# Shaping a nanobody against a Bifidobacterium HTH domain

The surface this nanobody covers is mostly helical, with a short stretch of loop, and it mixes charged and polar side chains with leucine and isoleucine. It belongs to an HTH psq-type domain-containing protein from Bifidobacterium. All complexes here are computer models, and the binding outcomes are predicted from them, not measured.

Target sequence: MTIDKKVDCIKLAKAVVRQTRNDVLISKTQMTDIAVRCNRNRTTVSRALDTEDMTLSMWFASVSESEIDPLQLINEKIQEQSALADA

Starting nanobody: EVQLLESGGGEVQPGGSLRLSCAASGFILSSTRMSWYRQAPGKQREWVSTIYGGGKTEYAESVKGRFTISRDNAKNTLYLQMSSLRAEDTAVYYCATVGVIEDYGGPYLKEYWGQGTLVTVKP

Modelled complex:
């Protein structure tokens, strides 16, 4: 699957991080554990999740600590954003 | 509003099979974790199986190899395929999920449960 050129990549990135944030909250993953995994302050991680904008290293730490499948999450959000772009 | 509705319960002989369904509305099933629980008469509700947003599945040891959790994203429906059923599988089966409620005081977690469907395995 590729990302259609019609897809808004800012919206796609925000959707990926929003879902990641929700999954972190649901799994009760500790922000401090994520922060250790990516060598960041807990508040930096928390803010990145809340503002829907994070570095790849923070994102990988977040999905790893929460046992999220990163490929499935990305595929689902690409499909959702492609459908929204077609509307 | 989030709603979960189980169906597919009934009576079966030992060794039989049933497929339970959980129709979801008010949210997109494919992006959330979903679980099955069961509660036998006079016992505590126990976890049976979970499917995660990424498709990973987990099972209680007592059902491993006999039950399969799955979902159909197009129908927004969660399934539990039960086979090799035993008397101890007799219970009311519930589907459940946890959502994030966005509110002024911050995000909150809320559990959503269906009303259940009865599975009876005859002695």
């Amino acid at each position: 699957m590729t990302i259609d050129k019609k897809v808004d990549c800012i919206k796609l990135a925000k959707a990926v991080v929003r879902q990641t944030r929700n999954d972190v909250l649901i799994s009760k993953t500790q922000m401090t554990d994520i922060a250790v995994r990516c060598n960041r302050n807990r508040t930096t991680v928390s803010r990145a999740l809340d503002t829907e904008d994070m570095t790849l290293s923070m994102w990988f730490a977040s999905v790893s600590e929460s046992e999220i499948d990163p490929l499935q999450l990305i595929n689902e959000k690409i499909q959702e954003q492609s459908a929204l772009a077609d509307a | 509003e989030v709603q979960l509705l189980e169906s597919g319960g009934g009576e079966v002989q030992p060794g039989g099979s049933l497929r339970l369904s959980c129709a979801a509305s008010g949210f997109i099933l494919s992006s959330t974790r979903m679980s099955w629980y069961r509660q036998a008469p006079g016992k505590q509700r126990e976890w049976v199986s979970t499917i995660y947003g990424g498709g990973k599945t987990e099972y209680a040891e007592s059902v491993k190899g006999r039950f399969t959790i799955s979902r159909d994203n197009a129908k927004n429906t969660l399934y539990l395929q039960m086979s090799s059923l035993r008397a101890e599988d007799t219970a009311v089966y519930y589907c459940a999920t946890v959502g994030v409620i966005e509110d002024y005081g911050g995000p909150y977690l809320k559990e959503y449960w269906g009303q259940g469907t009865l599975v009876t395995v005859k002695p």

Numbering runs sequentially along each chain, not by an antibody scheme. At the start, binder R33 in CDR1 and V98, V100 and L109 in CDR3 gather around target I26. Binder P107 rests against target R21 and L25, while salt bridges join binder E102 to target R18 and R21, and binder K56 to target E67. Each candidate is made from, and compared with, the best design so far: the incumbent.

1. Does a candidate with V100Q and P107I retain, exceed or fall short of the starting design's binding? It is predicted to fall short. In CDR3, valine lies against target N22 and I26, and proline against R21 and L25. The candidate has no reliable pose, so its new contacts are unknown and neither change can be singled out.

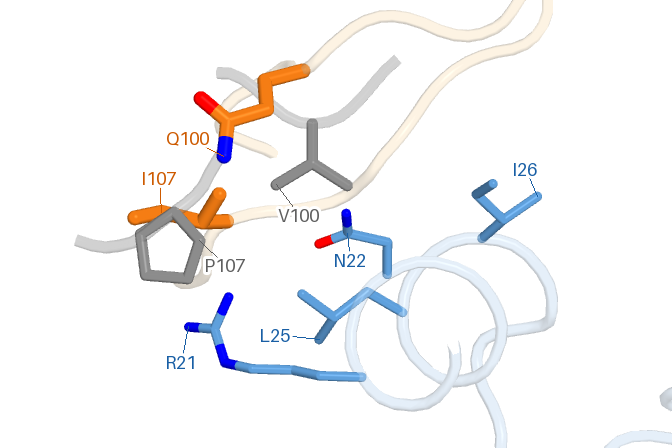
V100Q and P107I beside target R21, N22, L25 and I26, with old side chains gray, new ones orange and target residues blue. Throughout, dashed lines are the polar contacts of just the one model drawn; the text counts only contacts that most of the models share.

2. What is the binding outcome of V98S with P107Y? A predicted reduction, with no dependable placement on the target. Serine offers less nonpolar surface to target I26, and tyrosine is much larger than the proline beside R21 and L25. Either CDR3 change could be responsible.

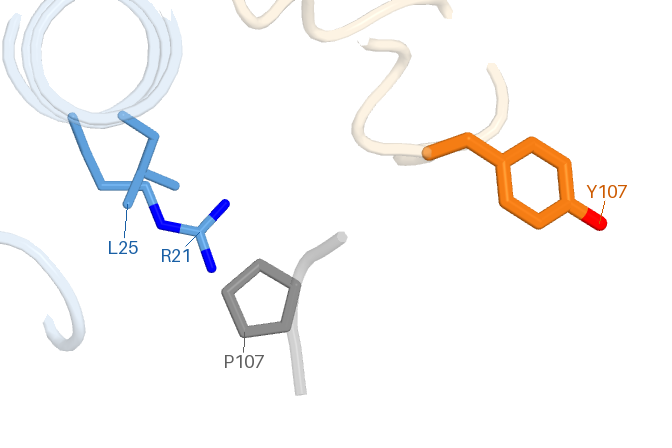
Overlay of P107Y beside target R21 and L25.

3. How do S30E and R33D in CDR1 affect affinity? Computed affinity decreases. Binder S30 grazes target E76, and R33 leans on I26. Adding negative charge near a target glutamate may be unfavorable, but the new pose is too uncertain to confirm this.

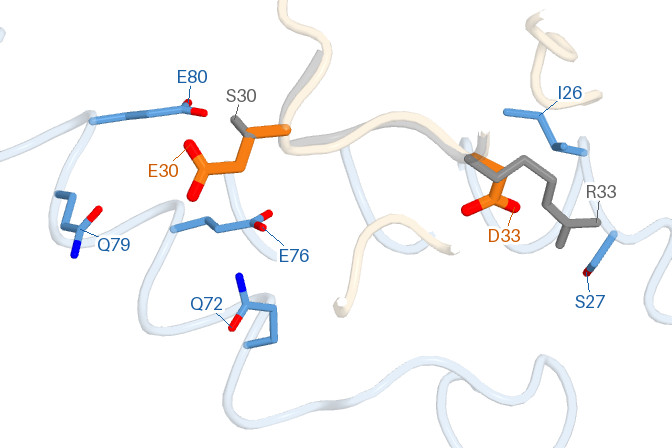
Overlay of S30E and R33D near target I26, Q72 and E76.

4. Is G55D affinity-enhancing, affinity-reducing or neutral? About neutral, in the prediction. Neither glycine nor aspartate at this CDR2 position keeps a lasting contact with the target, which probably explains the indifference. The starting design remains the incumbent.

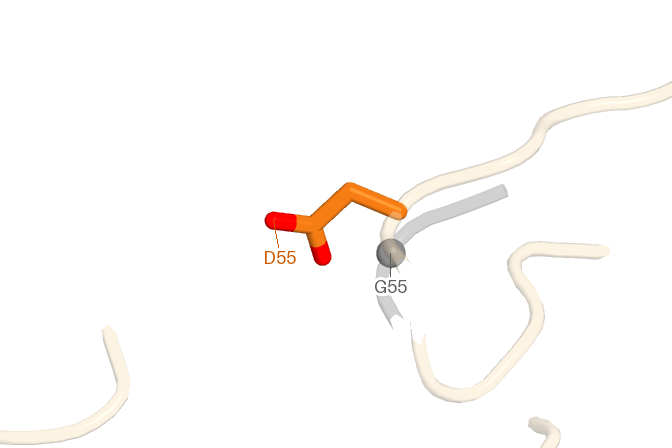
G55D, with no target residue close enough to draw.

5. Is P107E worth making? Probably not; binding is predicted to fall. Glutamate might seem a natural partner for target R21, yet no convincing pose emerges. This lone change suggests that proline's fit against target R21 and L25, or its restraint of the CDR3 backbone, matters more than a possible charge pair.

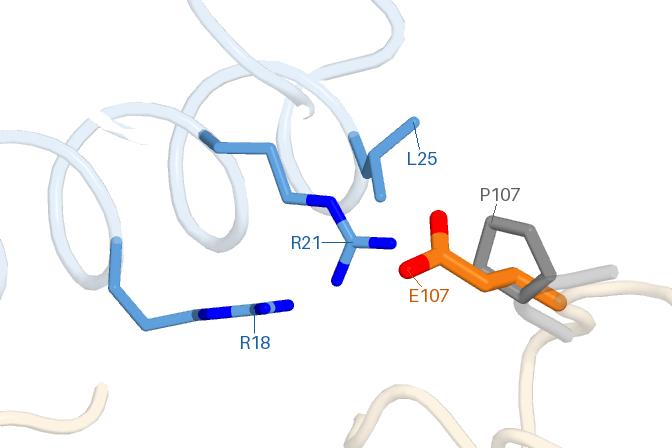
Overlay of P107E beside target R18, R21 and L25.

6. Does R33S with P107A match, beat or trail the incumbent? It trails in predicted binding. Both side chains shrink, one facing target I26 and the other R21 and L25. Lost packing is a plausible cause, though the model cannot place the candidate securely.

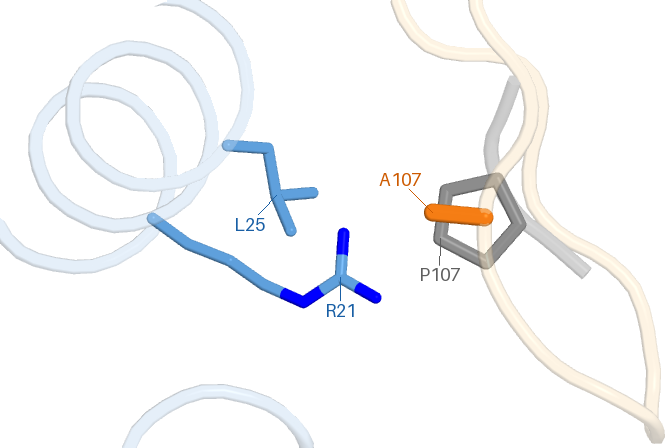
P107A beside target R21 and L25.

7. What comes of pairing S31F with P107D? A reduction in modeled binding. In CDR1, a serine that only brushes target D23 and E76 becomes a bulky ring, while CDR3 trades its proline for an acid. The pose is unresolved, but by analogy with P107E, the second change could suffice.

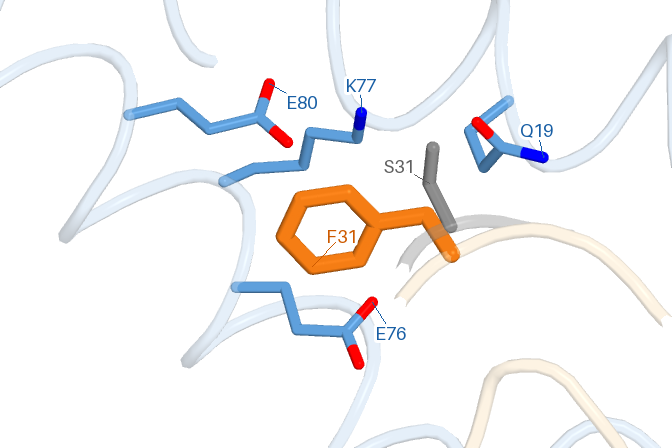
Overlay of S31F near target Q19, E76, K77 and E80.

8. What effect does V100R have on affinity? It is expected to decrease. Valine tucks against target N22 and I26, whereas the arginine candidate finds no trustworthy pose. A long, charged side chain seems poorly suited to this compact contact.

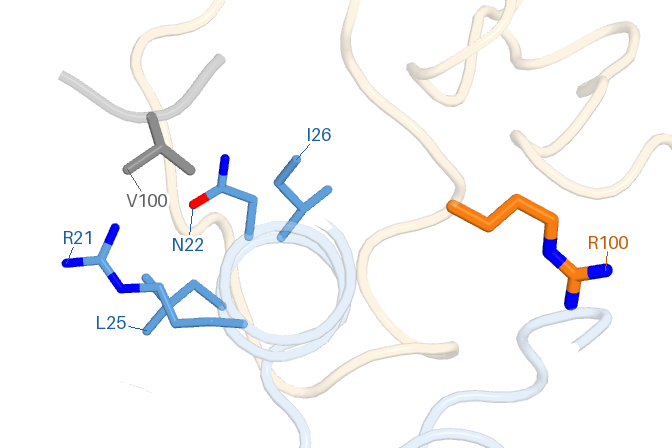
Overlay of V100R beside target N22, L25 and I26.

9. Should G54F with P107Q be classed as enhancing, reducing or neutral? Affinity-reducing, by prediction. Binder G54 in CDR2 skims target D69, and P107 meets R21 and L25; neither replacement can be reliably located. Every candidate lacking that proline has lost, so this says little about phenylalanine itself.

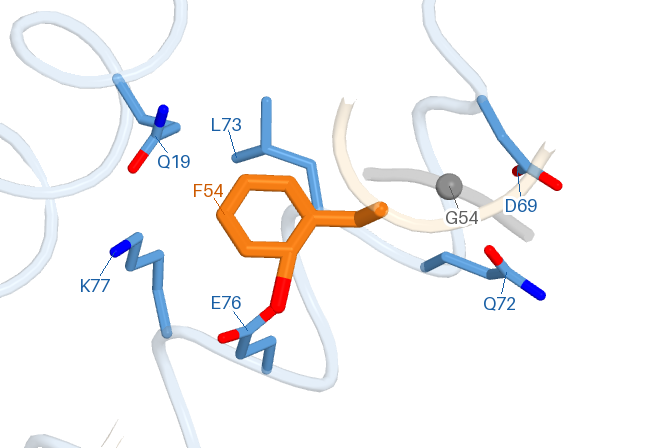
G54F with target D69, Q72, L73 and E76.

10. Are S30G and R33N worth a try? Probably not, as weaker binding is predicted. Glycine removes the hydroxyl near target E76 and may loosen CDR1, while asparagine has less reach than the arginine touching I26. Without a settled pose, these remain possibilities.

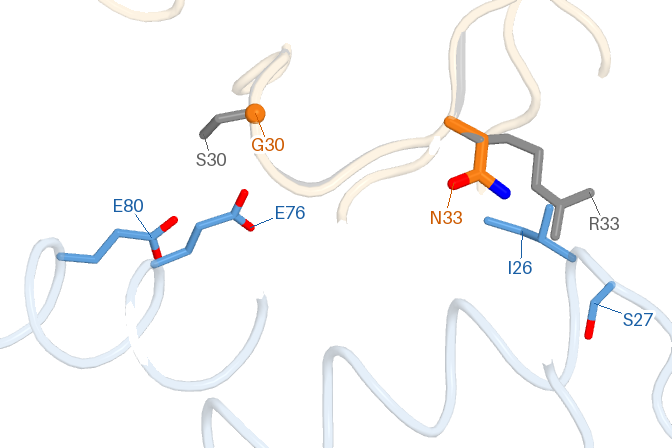
Overlay of S30G and R33N near target I26 and E76.

11. Does V100M with E102W preserve, raise or lower binding? It lowers predicted binding and leaves the pose uncertain. Tryptophan cannot reproduce glutamate's salt bridges to target R18 and R21, and methionine is longer and more flexible than the valine against N22 and I26. The starting design still stands.

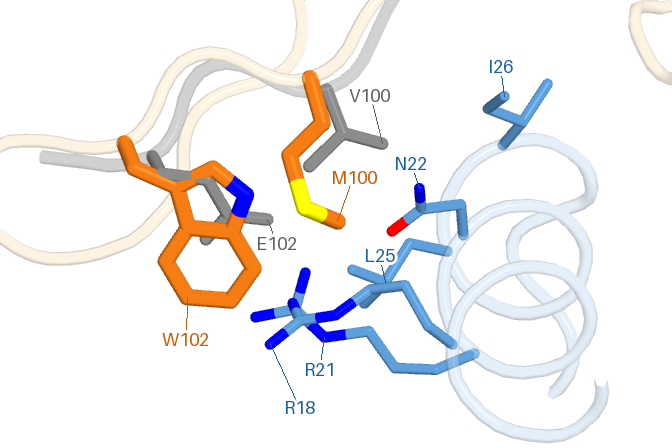
Overlay of V100M and E102W beside target R18, R21, N22 and I26.

12. What happens to binding with L29S and G54F? A predicted improvement, and this candidate becomes the incumbent. Binder L29 has no stable partner, but serine touches target Q19 and hydrogen-bonds to E76. Phenylalanine lies against target E67 and D69, where glycine hardly reaches, and binder S31 gains a hydrogen bond to target D23. Both changes add contacts, so the credit cannot be divided.

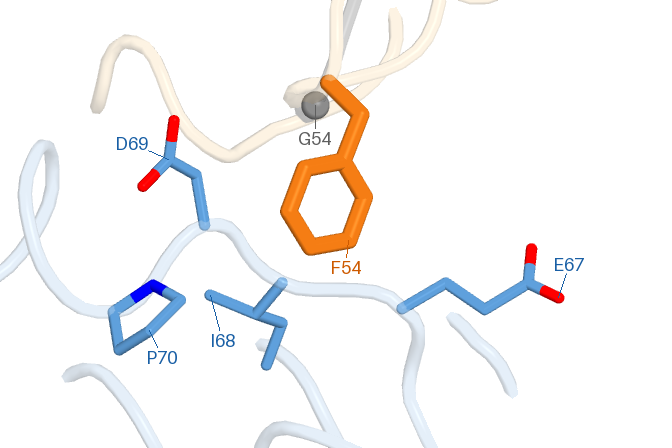
Overlay of G54F beside target E67, I68 and D69.

13. How does affinity respond to F54G with V98S? It drops in the model. Glycine gives up the ring's contacts with target E67 and D69, and serine loses valine's hold on I26, only grazing Q19 and K77. The pose shifts, separating binder V100 from target L25 and binder P107 from target R21. Either change could drive this, and neither is kept.

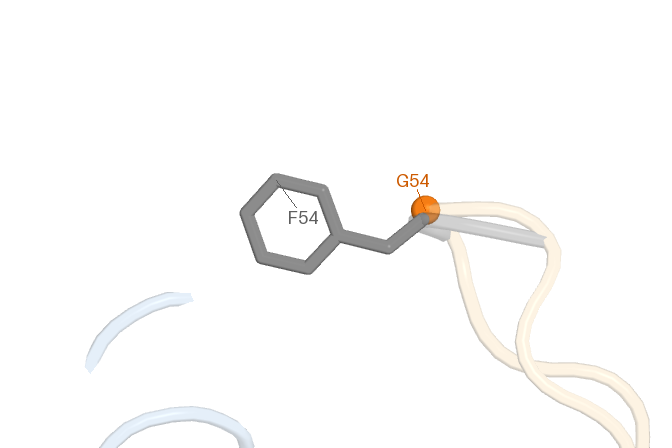
Overlay of F54G, with no target residue close enough to draw.

14. Does R33P count as enhancing, reducing or neutral? It is predicted to enhance affinity and is carried forward. In the incumbent, arginine hydrogen-bonds to the backbone of target I26; proline instead nestles against that residue, and binder S31 gains contact with target I68. A nonpolar ring that also stiffens CDR1 may suit this spot. The earlier aspartate, serine and asparagine lack those properties, though each came with another change.

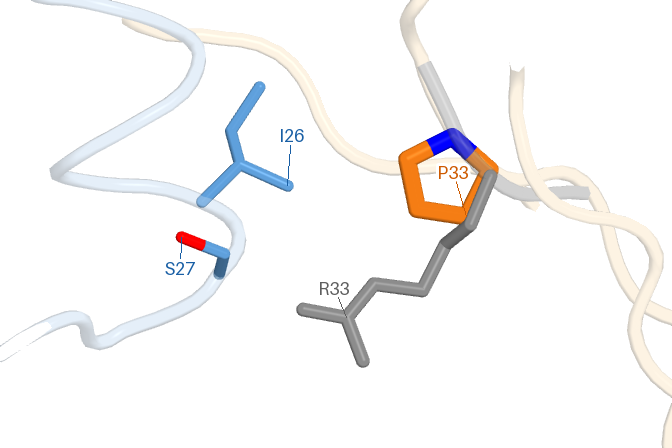
R33P beside target I26 and S27.

15. Would S29I pay off? Probably not; binding is predicted to fall sharply. Serine touches target Q19 and hydrogen-bonds to E76, while isoleucine finds no lasting partner. Binder F27 also loses target E80, and binder S30 its hydrogen bonding to target Q72. New links from binder S31 to target Q19 and binder K56 to target E67 apparently cannot compensate. With leucine also disengaged here, a small polar residue seems preferred, and serine stays.

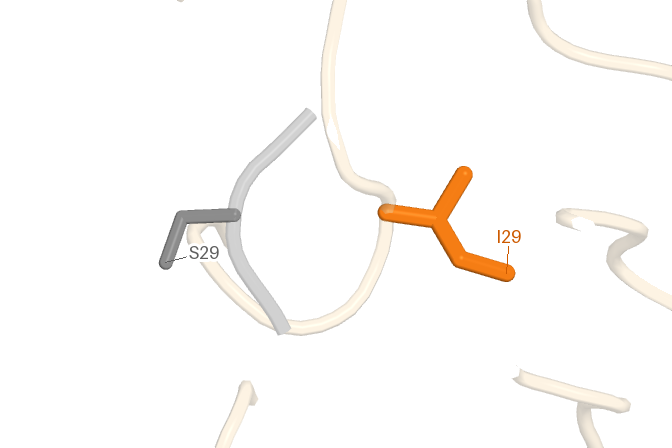
Overlay of S29I, with no target residue close enough to draw.

16. Does G53S with L109V equal, surpass or fall behind the incumbent? It surpasses it in predicted binding, and both changes are kept. In CDR2, glycine's backbone hydrogen bond to target Q72 gives way to a serine that touches I68 and hydrogen-bonds to the backbone of D69. Valine preserves leucine's contacts with target L25 and I26. Binder S31 gains a hydrogen bond to target Q19, while binder S30 loses its backbone bond to target Q72. The visible differences center on CDR1 and CDR2, but neither change is tested alone.

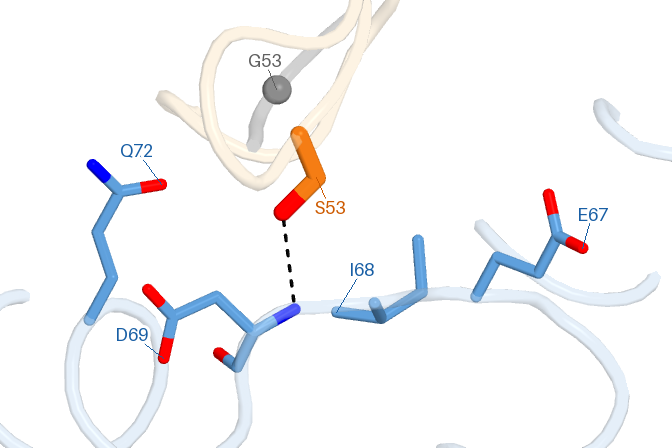
G53S beside target E67, I68, D69 and Q72.

17. What is the outcome of F27M with E102T? A large predicted reduction, with no credible pose. The incumbent's CDR1 phenylalanine lies along target E76 and E80, and its glutamate pairs with R18 and R21. Methionine lacks the flat ring and threonine lacks the charge, so either loss, or both, could explain the fall.

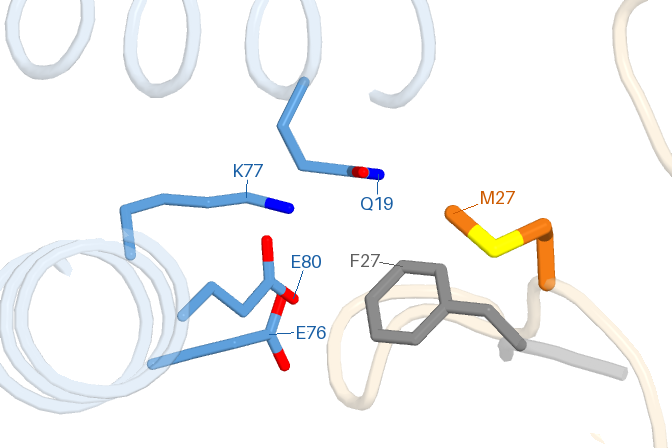
Overlay of F27M near target Q19, E76, K77 and E80.

18. What do S31T and F54G together do to affinity? Computed affinity increases, giving a new incumbent. Threonine keeps serine's hydrogen bonds to target Q19 and D23 and its contact with I68, and, with an extra methyl group, also reaches L73. Glycine surrenders the ring's packing against target E67, I68 and D69, but its backbone hydrogen-bonds to Q72. Target Q72 also gains a bond to binder S53 and loses one to S30. F54G has now appeared in both a losing and a winning pair, so its partner change or surroundings probably matter.

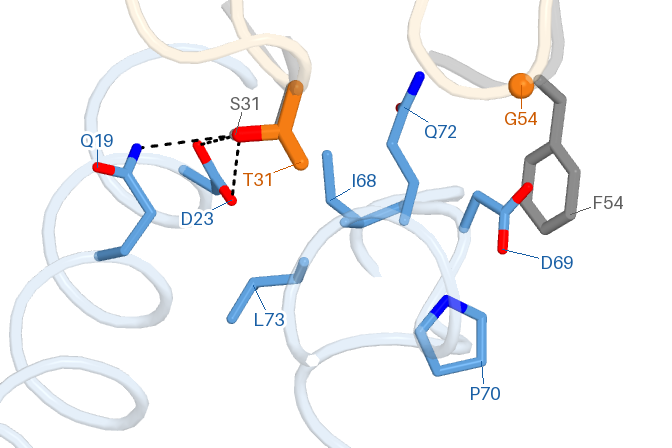
S31T and F54G beside target Q19, D23, I68, Q72 and L73.

19. Is V100T a change worth having? Probably not; a steep fall in binding is predicted, and valine stays. Threonine has nearly the same shape, still touches target N22 and I26, and even adds a hydrogen bond to N22, but it loses contact with L25. Swapping a methyl for a hydroxyl apparently costs more in this nonpolar patch than the new bond returns.

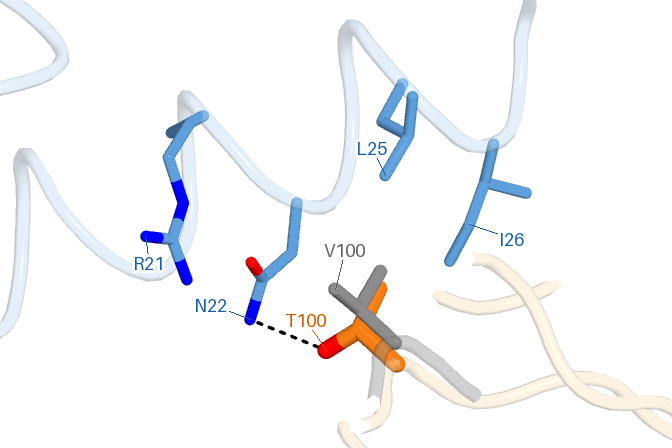
V100T beside target R21, N22, L25 and I26.

The best design overall is candidate 18, which carries L29S, S31T, R33P, G53S and L109V. It is predicted to bind far better than the start, and its interface is modeled with confidence.

Final nanobody: EVQLLESGGGEVQPGGSLRLSCAASGFISSTTPMSWYRQAPGKQREWVSTIYSGGKTEYAESVKGRFTISRDNAKNTLYLQMSSLRAEDTAVYYCATVGVIEDYGGPYVKEYWGQGTLVTVKP

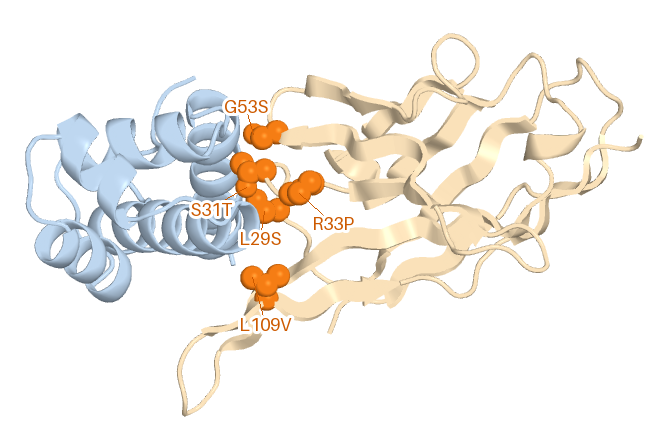
The final complex, with the target pale blue, the binder pale orange and side chains that differ from the start as orange spheres.

Around target L25 and I26, the predictions favor compact nonpolar side chains: binder P33, V98, V100, P107 and V109. Beside that patch, they favor keeping an acid, binder E102, opposite target R18 and R21.

On the more polar surface, they favor small hydrogen-bonding residues. Binder S29 and S30 engage target E76, binder S29 and T31 engage target Q19, and T31 also bonds to target D23 while resting against I68 and L73. Binder S53 and the backbone of G54 hold target Q72, and binder F27 supplies a ring along target E76 and E80.

The clearest things to avoid, each tested alone, are threonine or arginine at binder position 100, glutamate in place of P107, and nonpolar isoleucine at 29. The case for keeping F27, V98 and E102 is less direct, resting on paired changes. Overall, the models favor hydroxyl groups where the target offers polar partners, provided they do not disturb the nonpolar packing around its L25 and I26.